Side-chain preferences of a minibinder designed against RuvC

The target is the bacterial crossover junction endodeoxyribonuclease RuvC.

Target sequence: MDEVPTDLRVLGIDPGSAVTGYGIVVLRGQELTALEYGAWRLDVRLPLEERLRQLYEAIVALVAGYRPQEVAIEDFYVGHARAAVTIGQVRAMALLAAAQAGLPVSLYRPLEVKQAVVGYGLGDKAQVQEMVRALLRLETAPQPPDAADALAVAICHALKRMAQQALRRASGGRP

Starting minibinder sequence: KKKFSRKEYKIAIILAIFSILFSILSDSGNFSPEDIELLRRAAEELIEAYREDGLDDDDEEFLRRYFERFLRRR

Every structure and every effect on binding described here is a computational prediction, not a measurement.

The first variant places histidine at the binder's Lys2, a loop residue with no steady target contact. Against the parent, meaning the best design so far, predicted binding is a tie. Histidine finds no partner either, which probably explains the indifference, and the starting design remains the parent.

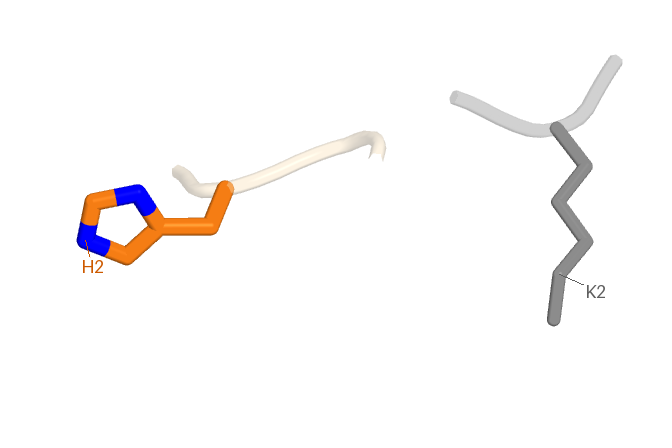
Histidine in place of Lys2, with the old binder overlaid on the new pose, in the close-up colours of gray for old, orange for new and blue for target residues, of which none is near enough to draw here. These views use one predicted model apiece and draw its polar contacts as dashes; only those that persist from model to model count as bonds in the text.

The next has glutamate in place of Ala42, which lies in the binder's second helix and grazes the target's Ala166 and Ala170. The modelled interaction suffers greatly, and the mutation is dropped. No reliable bound arrangement emerges, so the cause can only be inferred: a long, charged side chain probably finds neither room nor a partner against these small nonpolar residues.

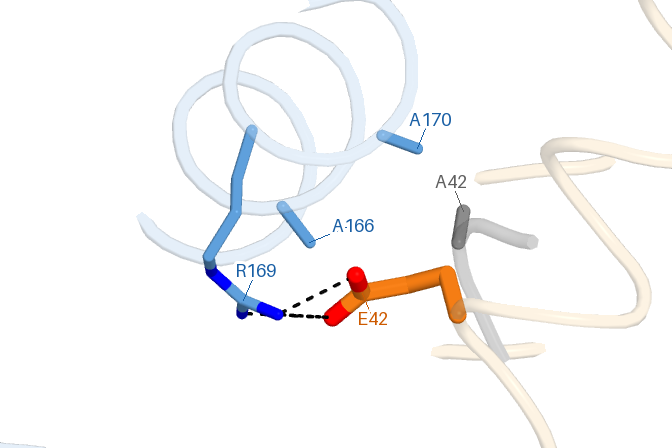
Glutamate in place of Ala42, with the target's Ala166, Arg169 and Ala170.

Further along that helix, isoleucine replaces Ala49, which rests against the target's Gln30. This leaves the predicted association essentially unaltered, and alanine stays. Isoleucine meets the same glutamine while the binder's Tyr50 loses contact with the target's Met162, so the added bulk appears to bring no net gain.

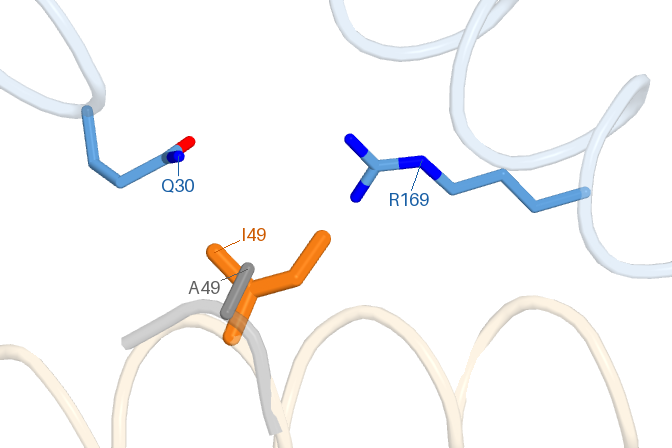
Isoleucine in place of Ala49, with the target's Gln30 and Arg169.

One variant combines valine in place of Phe4, tryptophan in place of Ala12 and asparagine in place of Tyr50. On the target, Phe4 packs against Leu122, Met131 and Ala134, Ala12 brushes Leu122 and Leu135, and Tyr50 lies against Gln30 and Met162, hydrogen bonding to the Gln30 backbone. Computed binding is level with the parent's, and none of the mutations is kept. Valine only skims Ala134, but tryptophan takes over the residues that phenylalanine covered, and asparagine hydrogen bonds to Gln30. One aromatic ring may be compensating for the loss of another.

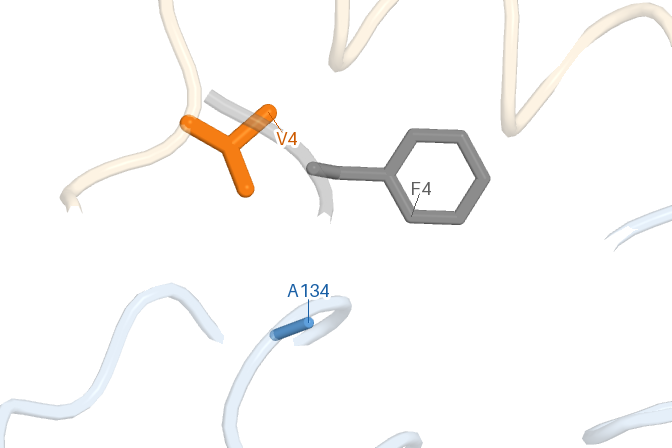
Valine in place of Phe4, with the old binder overlaid on the new pose and the target's Ala134 shown.

Another brings together isoleucine in place of Ala12, methionine in place of Leu21 and arginine in place of Asp53. Ala12 has only its slight contacts, Leu21 packs against the target's Ala163 and Leu167, and Asp53 just reaches the target's Gln30. The predicted interaction benefits greatly, and this variant becomes the parent. On the target, isoleucine now lies against Tyr120 and Leu122, methionine retains leucine's partners, and arginine grazes Gly29 and Gln30. The binder's Ile24 also gains contact with the target's Leu167. Fuller hydrophobic packing is a plausible cause, but no single mutation can be credited.

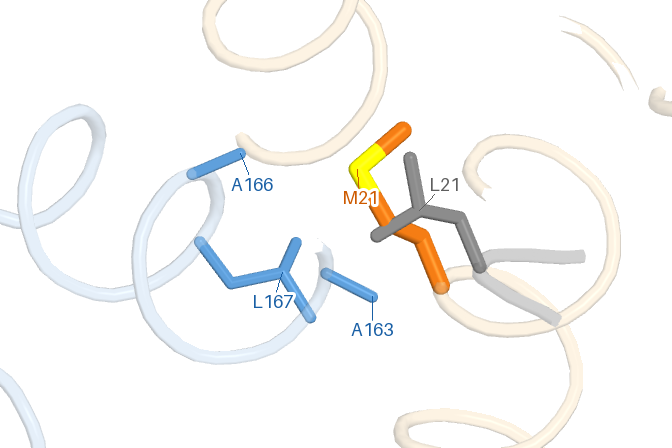
Methionine in place of Leu21, with the target's Ala163, Ala166 and Leu167.

Arginine is then tried in place of Glu34, a second-helix residue without a lasting target contact. Relative to the new parent, the modelled association hardly changes, and glutamate is retained. Arginine also stays clear of the target, which probably explains why the charge reversal matters so little.

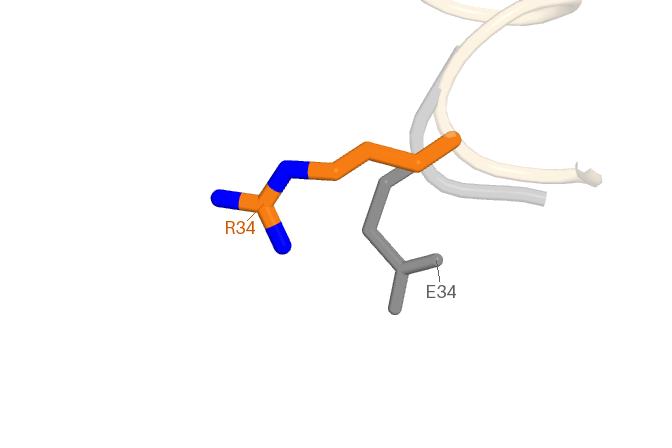
Arginine in place of Glu34, with no target residue near enough to draw.

In the binder's first helix, threonine replaces Ile13, which packs against the target's Leu159. The predicted advantage goes to the variant, which becomes the parent. Threonine only lightly touches the target's Leu135 and Leu159, but the binder's Lys3 and Phe4 now settle against the target's Glu130, with Phe4 adding a backbone hydrogen bond. The binder's Arg6 also moves away from the target's like-charged Arg137, while its Tyr9 loses hydrogen bonds. The smaller side chain may let this end of the binder seat differently.

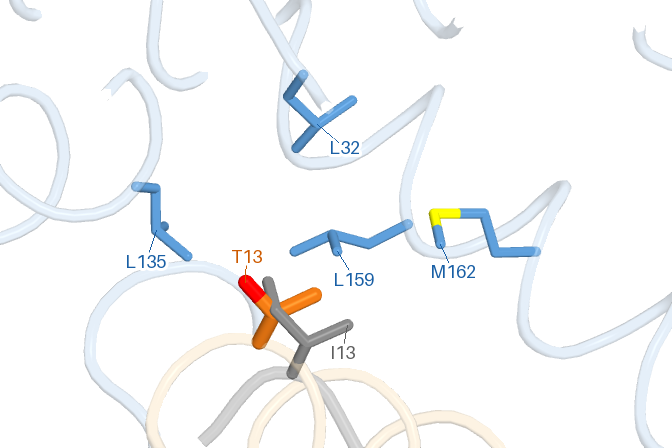
Threonine in place of Ile13, with the target's Leu32, Leu135, Leu159 and Met162.

The following variant has isoleucine in place of Leu38, which lies against the target's Leu167, Ala170 and Ser171. The computed interaction is essentially unaffected, and leucine stays. Isoleucine reaches the same residues more loosely, suggesting that a similar aliphatic side chain suffices even without a close fit.

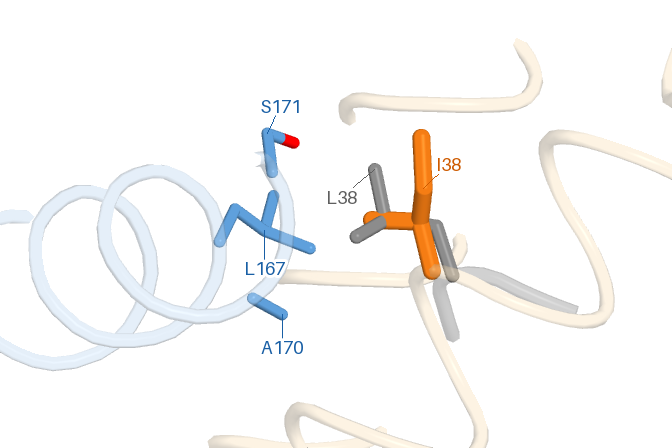
Isoleucine in place of Leu38, with the target's Leu167, Ala170 and Ser171.

Glutamate is next substituted for Ile20, a first-helix residue packed against the target's Ala116, Leu159, Lys160 and Ala163. This weakens the predicted association and is not carried forward. Glutamate still meets Ala116 and Leu159 and forms a salt bridge with Lys160, but it loses Ala163, and the binder's Ile17 parts from Leu159. The ion pair probably fails to repay the cost of stripping water from a carboxylate on a largely nonpolar surface.

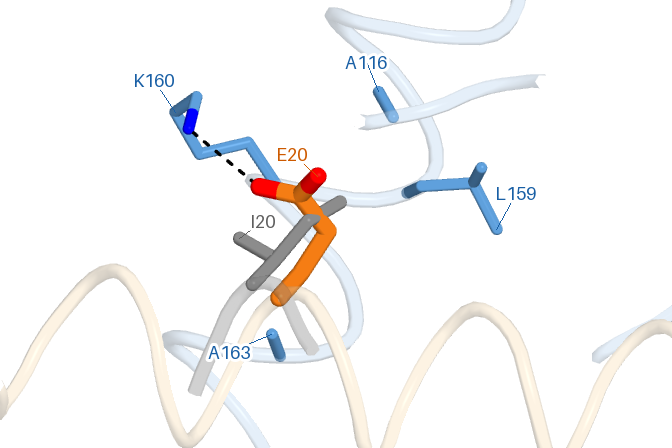
Glutamate in place of Ile20, with the target's Ala116, Leu159, Lys160 and Ala163.

Serine then takes the place of Arg41, which hydrogen bonds from the second helix to the backbone of the target's Ala170. In modelled binding the parent has the advantage, so arginine is kept. Serine makes only glancing contact with Ala170 and is presumably too short to supply the hydrogen bond.

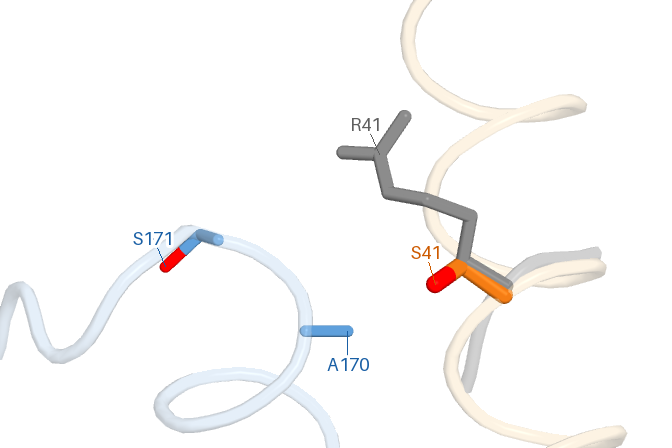
Serine in place of Arg41, with the target's Ala170 and Ser171.

A further variant carries arginine in place of Lys7, valine in place of Leu25 and serine in place of Glu45. Lys7 has no steady partner, Leu25 packs against the target's Leu167, and Glu45 brushes the target's Arg169 and Ala170. The predicted interaction suffers badly, and the parent stands. Arginine and serine make no steady contact, valine still meets Leu167, and the binder's Lys3 and Phe4 lose their hold on the target's Glu130. Valine and serine favor helices less than the residues they replace, which may contribute, but the local contacts do not explain so large a loss.

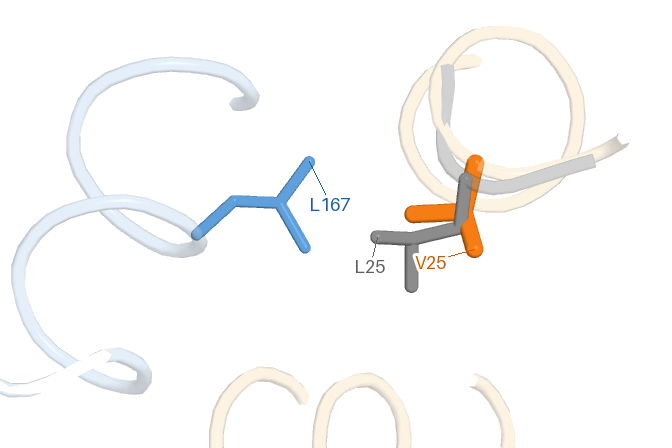
Valine in place of Leu25, with the target's Leu167.

Methionine is tried in place of Leu15, which packs from the first helix against the target's Leu122. The modelled association is weaker than the parent's, and leucine remains. Methionine scarcely reaches Leu122, and the backbone of the binder's Phe4 loses its hydrogen bonds to the target's Glu130 and Arg133. Leucine's branched shape may help steady this end of the interface in a way that flexible methionine does not.

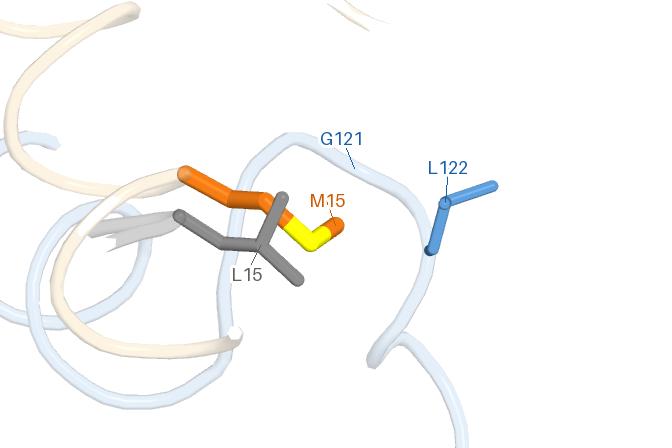
Methionine in place of Leu15, with the target's Gly121 and Leu122.

Earlier in the same helix, valine replaces Tyr9, which lies against the target's Arg137. Predicted binding favors the variant, and it becomes the parent. Valine packs against the target's Met131, Ala134 and Leu135. The binder's Arg6 gives up a salt bridge with the target's Glu139 but hydrogen bonds to the Ala134 backbone and rests against Arg137, despite their like charges. A compact hydrophobic residue seems to fit this nonpolar patch better than a long aromatic one.

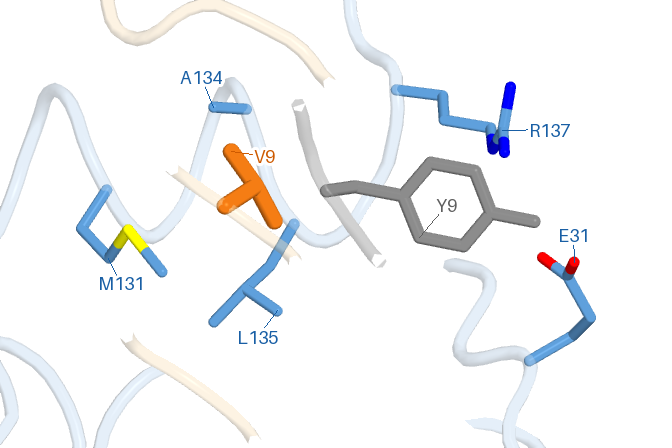
Valine in place of Tyr9, with the target's Glu31, Met131, Ala134, Leu135 and Arg137.

Arginine in place of Lys3, threonine in place of Ser32 and phenylalanine in place of Tyr50 are tested together. Lys3 lies against the target's Glu130 and near its Arg133, Ser32 is a loop residue without steady contact, and Tyr50 rests on the target's Gln30. The computed interaction is about the same, and the parent is retained. On the target, arginine adds packing against Arg133 and a hydrogen bond to the Glu139 backbone, phenylalanine adds Met162, and threonine engages nothing. These conservative exchanges preserve the existing chemistry, including the repulsion from Arg133, which may be why the extra contacts yield little.

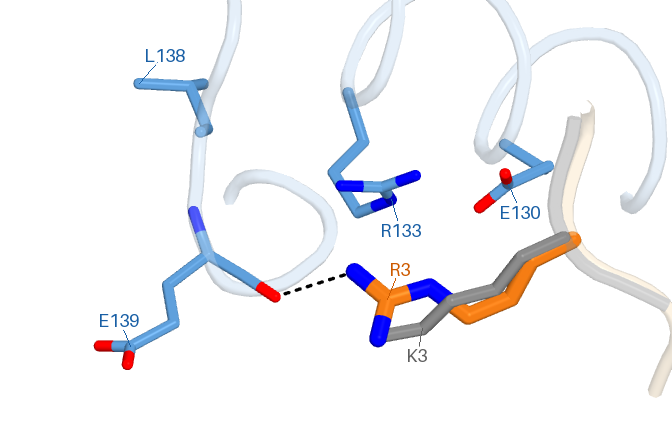
Arginine in place of Lys3, with the target's Glu130, Arg133, Leu138 and Glu139.

Another combination has histidine in place of Phe4, threonine in place of Ile12 and phenylalanine in place of Leu38. In this parent, Phe4 contacts the target's Glu130 and Met131, Ile12 its Val118 and Met131, and Leu38 its Ala170 and Ser171. The mutations sharply weaken the predicted association and are discarded. Histidine keeps only Met131, threonine meets Leu122 and Met131, and phenylalanine keeps only Ser171. The binder's Arg6 also loses its hydrogen bond to the target's Ala134, and its Arg53 a salt bridge with the target's Glu31. More polar residues around Met131 are a plausible cause, although the bulky ring at position 38 could share responsibility.

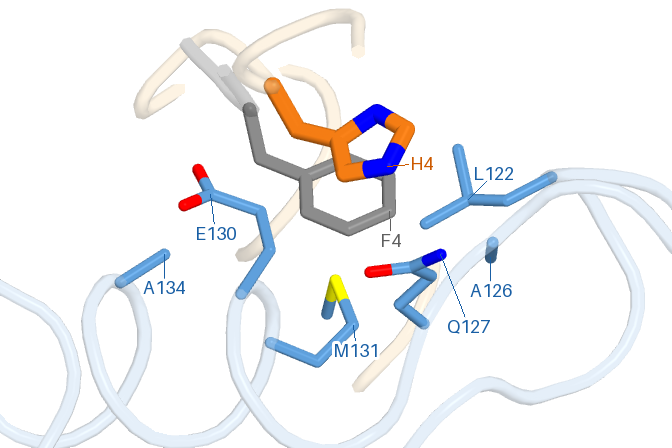
Histidine in place of Phe4, with target residues including Leu122, Glu130, Met131 and Ala134.

The best design overall therefore carries Val9, Ile12, Thr13, Met21 and Arg53. It has a confidently modelled interface and is predicted to bind far better than the starting design.

Final minibinder sequence: KKKFSRKEVKIITILAIFSIMFSILSDSGNFSPEDIELLRRAAEELIEAYRERGLDDDDEEFLRRYFERFLRRR

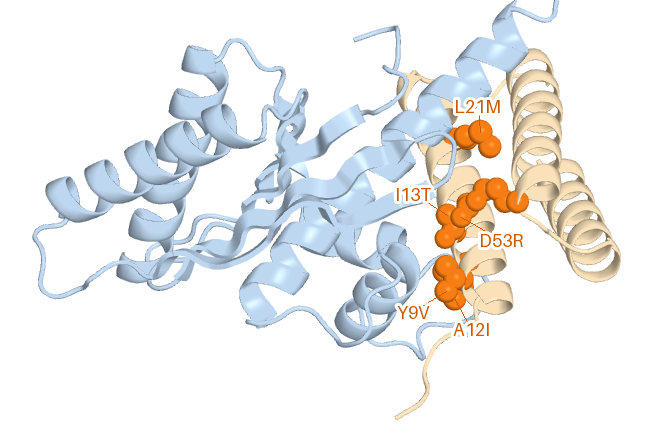
The final complex, with the target in pale blue, the binder in pale orange and the side chains that differ from the start as orange spheres.

The predictions favor a binder that covers two largely nonpolar regions of RuvC. Around the target's Val118, Leu122, Met131, Ala134 and Leu135, they favor a compact valine at binder position 9, threonine over isoleucine at 13 and leucine over methionine at 15. Hydrophobic residues at 4 and 12 also appear useful, though they are tested only in combinations. Along the target helix from Leu159 to Ser171, the interface rests on nonpolar side chains at binder positions 17, 20, 21, 24, 25 and 38, a small alanine at 42, and an arginine at 41 long enough to reach the backbone of the target's Ala170.

Polar contacts border these regions, with the binder's Phe4 backbone at the target's Glu130, its Arg6 at the target's Ala134 backbone and its Arg53 at the target's Glu31. Binder positions 2, 34 and 49 tolerate the mutations tried. The predictions argue against glutamate at 42, against glutamate at 20 even with a salt bridge on offer, and against a short side chain at 41. More tentatively, they disfavor changes that loosen the binder's N-terminal loop from the target's Glu130.